Scientist: The serine of the Asp-Ser-Leu motif, where acyl carrier proteins typically hold their phosphopantetheine arm, lies within this binding site. The target is an acyl carrier protein from Streptosporangiaceae: MIVRIVPVHRFYGSSLVIRQQISEQVRQLILAQRISAEIREVPESASLTYDLGLDSLQLASLIAAIKEKIADMEFTPWYVDSGRNGQDTVGGLVDYIAERVVRTPADTVADQS

The starting design is a 75-residue minibinder: LSLEAIIEVFLIALYHYILRNILPEDTDEDEDEEFIERAVRPYARHFKAPLGENADSAIRELKRKLKELLKARRQ

The two are predicted to dock like this:
Amino acid sequence: MIVRIVPVHRFYGSSLVIRQQISEQVRQLILAQRISAEIREVPESASLTYDLGLDSLQLASLIAAIKEKIADMEFTPWYVDSGRNGQDTVGGLVDYIAERVVRTPADTVADQS
Amino acid sequence: LSLEAIIEVFLIALYHYILRNILPEDTDEDEDEEFIERAVRPYARHFKAPLGENADSAIRELKRKLKELLKARRQ
């Protein structure tokens, strides 16, 4: 039974460190998109498209960069879910990535026979 | 980037473009195909460089995926 064992979490002890690393890398990639000079900080609450003003090409460039430098994973589900009301926040994107990086299939390396 | 990654990157970009520039107003689901064509046409040349020989089939797949996303959004 695939049980969410409450007393035994599968998180690595450094899950917070991993999330922080992802957040820093994502913020650096966002800044690299040459957003308005008036935007000097990338707070986690900021919407990529609504607050930070990424256009379609900048959004594409950002997602491509994330796939190449952080994690090559599917981002369509996140954007479809988050993009409706400007809820495509930096923090939401970071959480989405971190959930999948930290929850890699239990480092299936132990699967070696 | 793989072909699938390139398609996804453009899918997200075009979906965002349609949502910001076409769909905020009164729209019918029947108009989705026109919106997709309007969004894709300006970007078609940007697709050819990264997609090469696969451009035509990739554009068709991209349009199909866009249609599915727009339909799902209306629910």
């Amino acid at each position: 039974m695939i049980v969410r064992i409450v007393p035994v979490h599968r998180f690595y002890g450094s899950s917070l460190v991993i999330r922080q690393q992802i957040s820093e890398q994502v913020r650096q990639l966002i800044l690299a998109q040459r957003i308005s000079a008036e935007i000097r900080e990338v707070p986690e609450s900021a919407s990529l498209t609504y607050d930070l003003g990424l256009d379609s090409l900048q959004l594409a460039s950002l997602i491509a960069a994330i796939k190449e430098k952080i994690a090559d994973m599917e981002f369509t589900p996140w954007y479809v879910d988050s993009g409706r009301n400007g809820q495509d926040t930096v923090g939401g994107l970071v959480d989405y990535i971190a959930e999948r990086v930290v929850r890699t299939p239990a480092d299936t390396v132990a699967d070696q026979s | 980037l793989s072909l699938e990654a390139i398609i996804e990157v453009f899918l997200i970009a075009l979906y965002h473009y349609i949502l910001r520039n076409i769909l905020p107003e009164d729209t019918d689901e029947d108009e989705d195909e026109e919106f997709i064509e309007r969004a894709v046409r300006p970007y078609a040349r940007h697709f050819k460089a990264p997609l090469g020989e696969n451009a035509d089939s990739a554009i068709r797949e991209l349009k199909r995926k866009l249609k599915e996303l727009l339909k799902a959004r209306r629910q």

How do they meet?

Colleague: Mostly through the binder's first helix, which lies across the target's helical surface from that serine, Ser56, to Lys67 and Tyr79. Every structure and outcome here is computed, and no binding has been measured. Each variant is compared with the incumbent, the best design so far.

Scientist: Take isoleucine in place of the binder's Val9, lysine in place of Ala13 and tryptophan in place of Tyr15. Val9 touches the target's Ala60, Ile63, Ala64 and Lys67, Ala13 touches Ser56, and Tyr15 meets Tyr79 and Val80.

Colleague: Predicted binding is greatly reduced. The binder shifts, Ile9 and Lys13 only graze the target, and Trp15 reaches the target's Trp78 and Asp88. The larger side chains may unseat the helix.

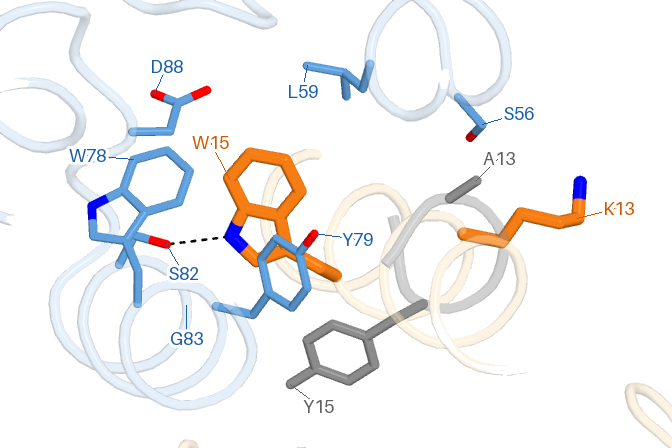
Trp15 and Lys13 with target Ser56, Trp78 and Tyr79; old side chains are gray, new ones orange and target residues blue. Dashes in these pictures mark polar contacts in a single prediction; some don't hold up in repeat predictions, and the text doesn't count them.

Scientist: What about methionine in place of Leu11, which grazes the target's Thr76, and leucine in place of Ile12, which sits against Leu59, Phe75, Thr76 and Tyr79?

Colleague: That is a predicted loss. Met11 leans on Thr76, while Leu12 trades Leu59 for Ile63. Leucine's branching may suit this hydrophobic patch less well, but either mutation could be responsible.

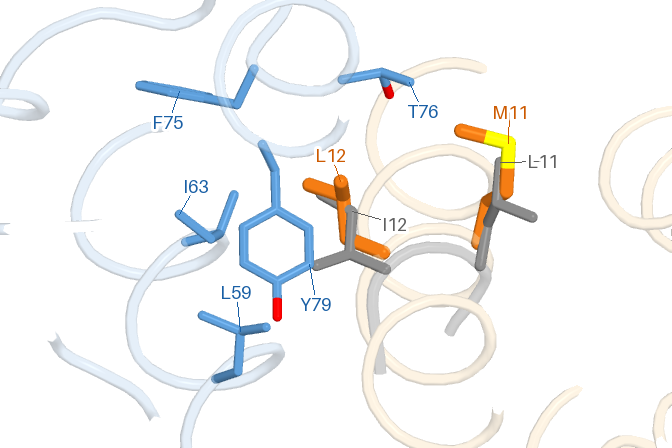
Leu12 and Met11 with target Leu59, Ile63 and Thr76.

Scientist: Try tryptophan in place of Glu8 and arginine in place of Ala13, beside the target's Ser56. Glu8 forms a salt bridge with the target's Lys67 and hydrogen-bonds to Thr76 and the backbone of Phe75 and Thr76.

Colleague: Predicted binding is much weaker, and the binder cannot be placed reliably. Losing the carboxylate and crowding Ser56 are both plausible causes.

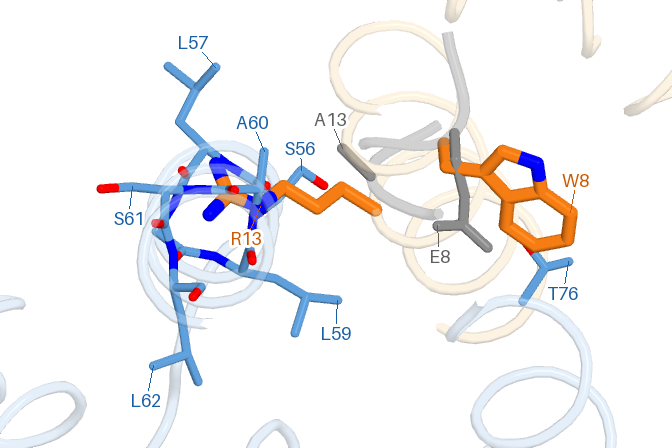
Trp8 and Arg13, overlaid on the incumbent's pose, with target Ser56, Ala60 and Thr76.

Scientist: Suppose we have tyrosine in place of Glu8, proline in place of Ile12 and glutamate in place of Tyr15. That covers the salt bridge and two contacts with the target's Tyr79.

Colleague: A large predicted loss, with no trustworthy pose. Proline lacks the backbone NH a helix needs, so it may add distortion to the missing contacts.

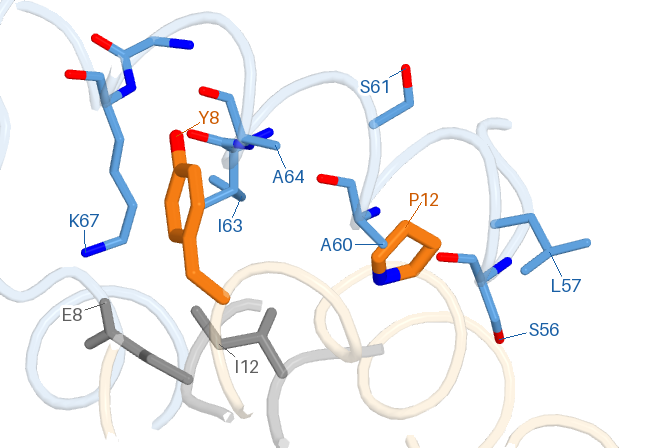
Tyr8 and Pro12, overlaid on the incumbent's pose, with target Ala60, Ile63 and Lys67.

Scientist: And tryptophan in place of Glu8, the partner of the target's Lys67, by itself?

Colleague: That alone is predicted to be strongly deleterious, leaving the pose uncertain. An indole can neither pair with lysine's charge nor accept hydrogen bonds as a carboxylate does, which probably matters here.

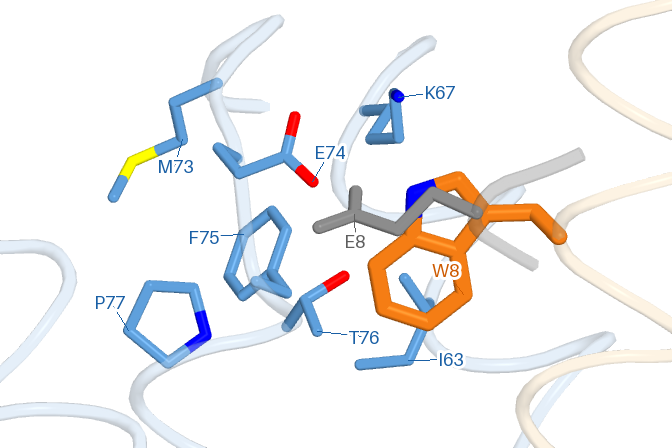
Trp8 with target Lys67, Phe75 and Thr76.

Scientist: Consider glutamate in place of Val9, isoleucine in place of Leu11 and aspartate in place of Tyr15. The originals lie by the target's Ile63, Thr76 and Val80, respectively.

Colleague: Predicted binding is sharply reduced, and no dependable complex emerges. Two hydrophobic contacts become charges, which are probably costly to shield from water.

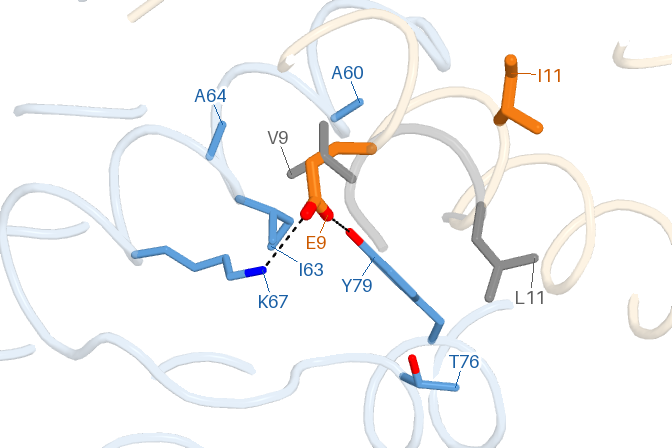
Glu9 and Ile11 with target Ile63, Ala64 and Thr76.

Scientist: What of isoleucine in place of Leu1, which touches the target's Ala64, and methionine in place of Leu69, which reaches Thr76 and Val80 from the binder's third helix?

Colleague: Predicted binding is weaker. Met69 keeps both partners, but Ile1 has no lasting contact, and the binder's Val9 loses Lys67. That end of the interface may loosen.

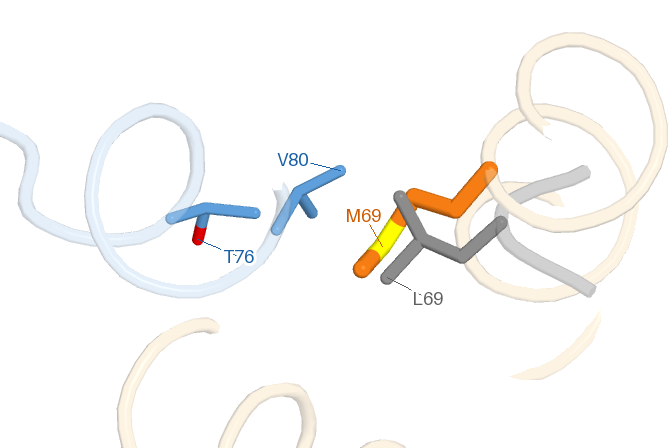
Met69 with target Thr76 and Val80.

Scientist: Next is proline in place of Thr27, a binder loop residue with no persistent target contact.

Colleague: It is predicted to be beneficial, so Pro27 joins the incumbent. It stays clear of the target too. Proline might stiffen the loop, but the contacts don't explain the result.

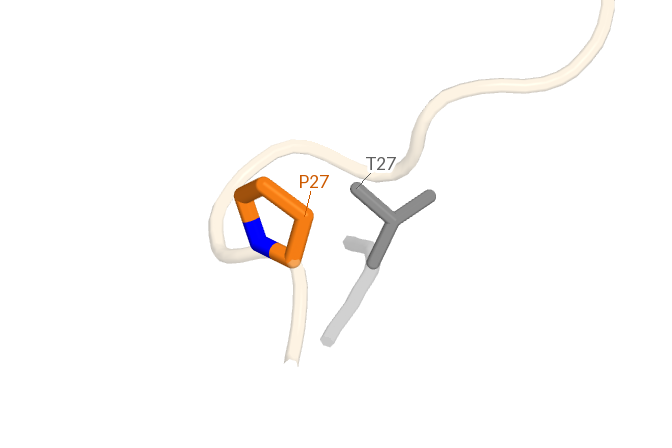
Pro27, with no target residue near enough to draw.

Scientist: How about tyrosine in place of Ala13, which touches the target's Ser56 and makes a backbone hydrogen bond with it?

Colleague: A predicted loss. Tyr13 adds the target's Leu57 and Ala60, but that hydrogen bond goes, and the binder's Val9, Ile12 and Tyr15 lose Ile63, Thr76 and Val80, respectively. The ring may prop the helix away.

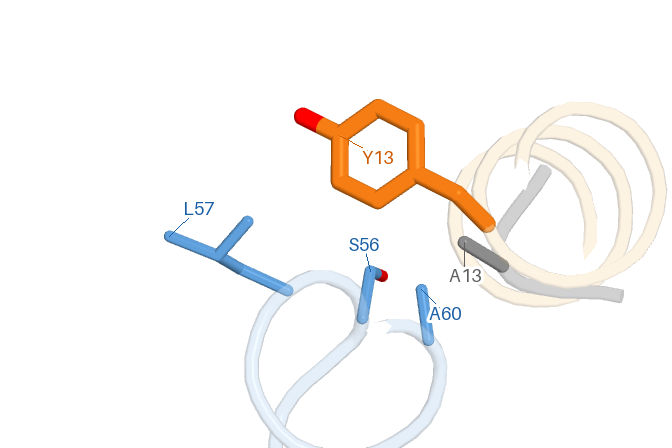
Tyr13 with target Ser56, Leu57 and Ala60.

Scientist: Take serine in place of Ala5, aspartate in place of Glu8 and valine in place of Ile12. The first two touch the target's Lys67, and Ile12 covers its hydrophobic patch, now including Ile63.

Colleague: Predicted binding is much weaker. Yet Ser5 hydrogen-bonds to the target's Asp72, Asp8 keeps the salt bridge and hydrogen bonds, and Val12 loses only Ile63. The contacts don't account for so large a drop.

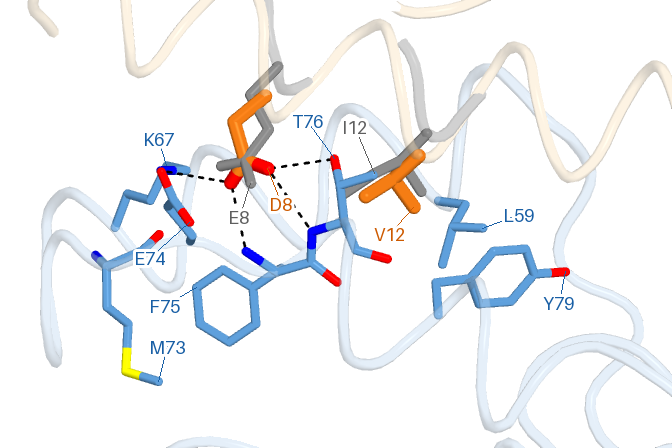
Asp8 and Val12 with target Lys67, Phe75 and Thr76.

Scientist: What about tyrosine in place of Glu8, by the target's Lys67, with glutamate in place of Ile12, by Phe75?

Colleague: The pair is predicted to be strongly deleterious, with no reliable placement. It removes an acid from a polar spot and puts one on a greasy patch, both likely mismatches.

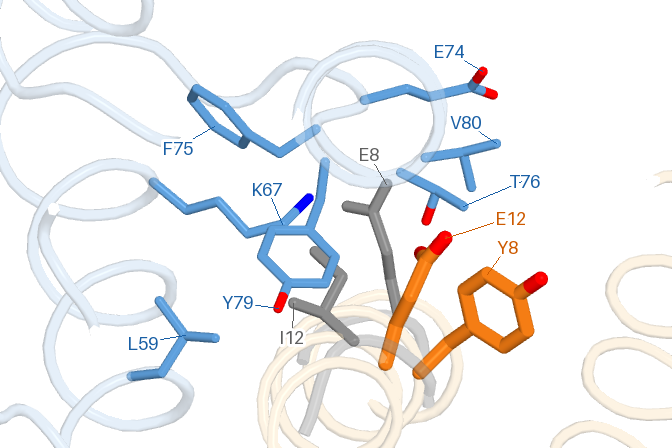
Tyr8 and Glu12, overlaid on the incumbent's pose, with target Lys67, Phe75 and Tyr79.

Scientist: Now aspartate in place of Glu8, histidine in place of Tyr43 and aspartate in place of Asn54. Glu8 holds the target's Lys67, Tyr43 on the second helix touches Ser56 and Leu57, and Asn54 has no regular partner.

Colleague: Predicted binding is improved, and all three carry forward. Asp8 preserves the polar network, His43 hydrogen-bonds to Ser56 while keeping Leu57, and Asp54 stays off the target. The binder's Tyr17 gains Ser56, though Ala13 loses its hydrogen bond there. His43 may help, but no mutation can be credited alone.

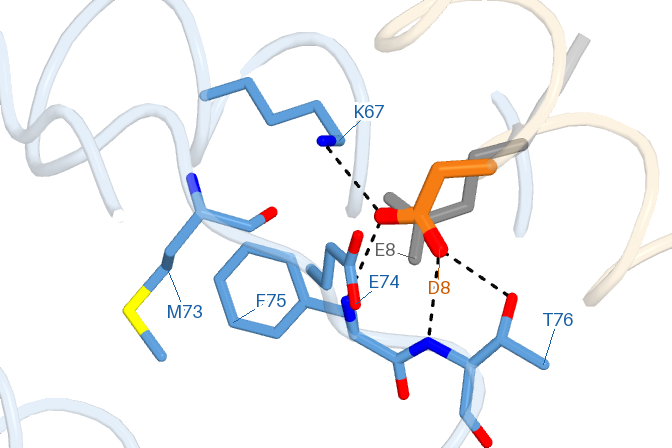
Asp8 with target Lys67, Phe75 and Thr76.

Scientist: Then arginine in place of Asp8, which pairs with the target's Lys67, and valine in place of Ile12, on the hydrophobic patch?

Colleague: A large predicted loss, without a credible pose. Arginine probably repels Lys67, and it cannot accept the backbone's hydrogen bonds.

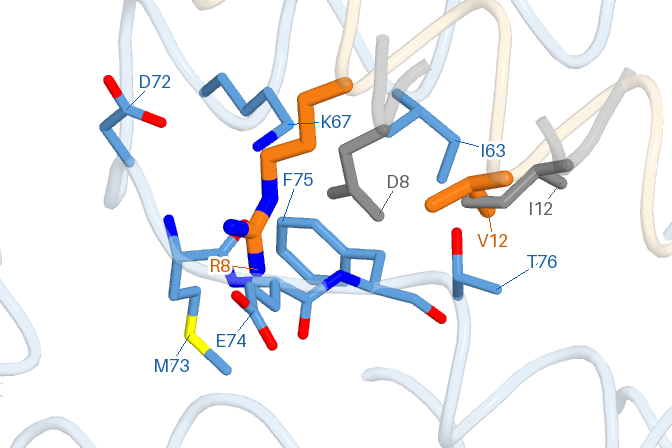
Arg8 and Val12, overlaid on the incumbent's pose, with target Ile63, Lys67 and Phe75.

Scientist: Try isoleucine in place of Leu19 and histidine in place of Pro42. Neither original consistently touches the target.

Colleague: Predicted binding is stronger, and both enter the incumbent. Ile19 brushes the target's Tyr79, while His42 has no stable contact. The binder's Arg20 gains the target's Tyr50, and its Arg73 nears the like-charged Arg84. Removing a helical proline may help, but the cause is unclear.

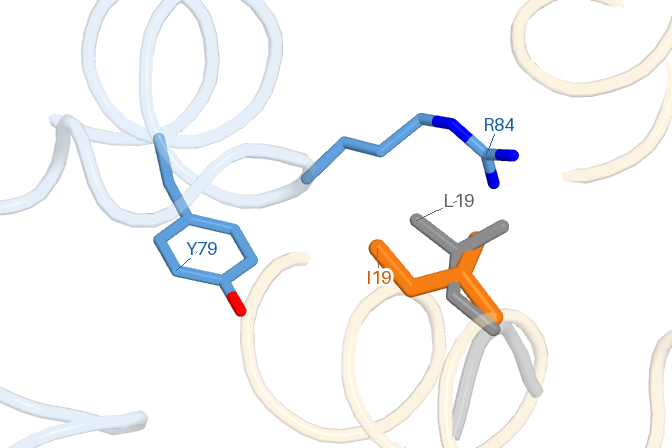
Ile19 with target Tyr79 and Arg84.

Scientist: Consider serine in place of Ala5, valine in place of Ile12 and tyrosine in place of Arg73. The originals sit by the target's Lys67, hydrophobic patch and Arg84, respectively.

Colleague: Predicted binding is essentially unchanged, so the incumbent stays. Ser5 hydrogen-bonds to Lys67 and Asp72, Val12 loses Ile63, and Tyr73 meets Arg84 with a backbone hydrogen bond. Removing the like-charge pairing brings no evident net benefit.

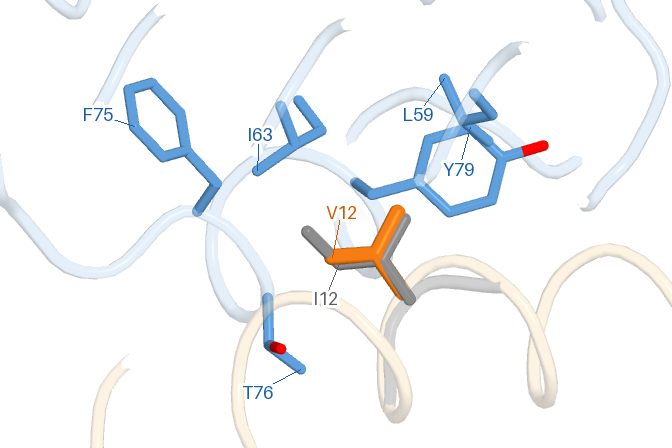
Val12 with target Leu59, Ile63 and Phe75.

Scientist: And just serine in place of Ala5, beside the target's Lys67, with valine in place of Ile12, beside Ile63?

Colleague: That is predicted to be neutral. Ser5 again bonds to the target's Asp72, and Val12 falls short of Ile63. With aspartate at position 8, these mutations gave a large predicted loss earlier, so the rest of the binder apparently matters.

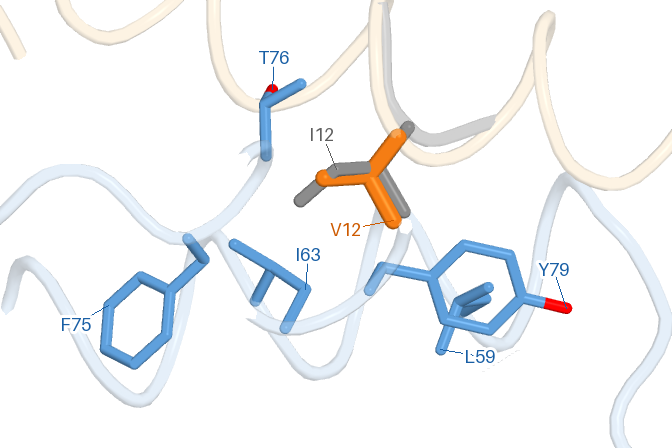
Val12 with target Ile63, Phe75 and Tyr79.

Scientist: What does valine in place of Ile12 do alone, given isoleucine's reach across the target's patch to Ile63?

Colleague: Predicted binding is about the same, and Ile12 stays. Valine misses Ile63 but keeps Leu59, Phe75, Thr76 and Tyr79, which seems sufficient in this design.

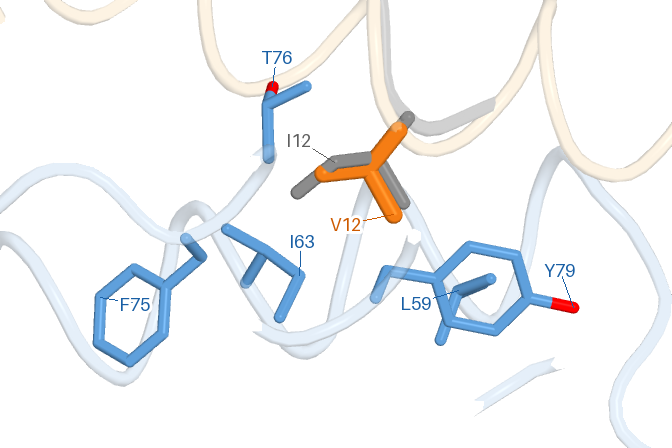
Val12 with target Leu59, Phe75 and Tyr79.

Scientist: Take asparagine in place of Asp8, the partner of the target's Lys67, and valine in place of Leu69, which touches Val80.

Colleague: Predicted binding is greatly reduced, and the pose is unresolved. Asparagine has aspartate's shape without its charge, suggesting that charge matters, though the shorter Val69 may contribute.

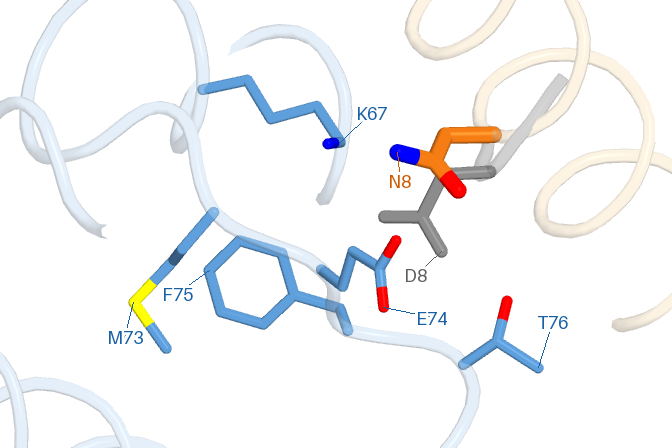
Asn8, overlaid on the incumbent's pose, with target Lys67, Phe75 and Thr76.

Scientist: Which design comes out best overall?

Colleague: The one carrying Asp8, Ile19, Pro27, His42, His43 and Asp54. Its predicted binding is much stronger than the start's, with a confidently modelled interface: LSLEAIIDVFLIALYHYIIRNILPEDPDEDEDEEFIERAVRHHARHFKAPLGEDADSAIRELKRKLKELLKARRQ

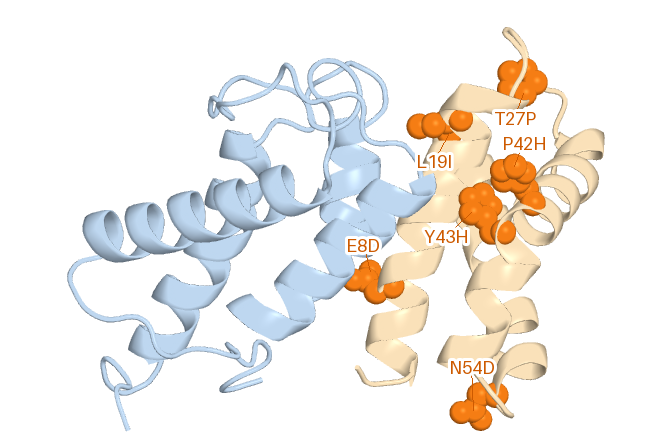
The final complex, with the target pale blue, the binder pale orange and side chains that differ from the start as orange spheres.

Scientist: So what does this target want from a binder?

Colleague: The predictions favor aspartate or glutamate at binder position 8, facing the target's Lys67 and the backbone of Phe75 and Thr76. They favor isoleucine or, in the final design, valine at 12, against Leu59, Phe75 and Tyr79, and a small residue at 13, beside Ser56.

The binder's Val9 and Tyr15 supply hydrophobic contacts on either side, with Leu1 and Leu69 at the edges. Its His16, Arg20 and His43 hydrogen-bond to the target's Tyr79, Thr49 and Ser56, respectively, though none of these positions is tested alone.

The predictions argue against losing the acid at 8 or adding bulk at 13. On the evidence of combined mutations only, they also disfavor charges at 9, 12 or 15 and proline within the contacting helix.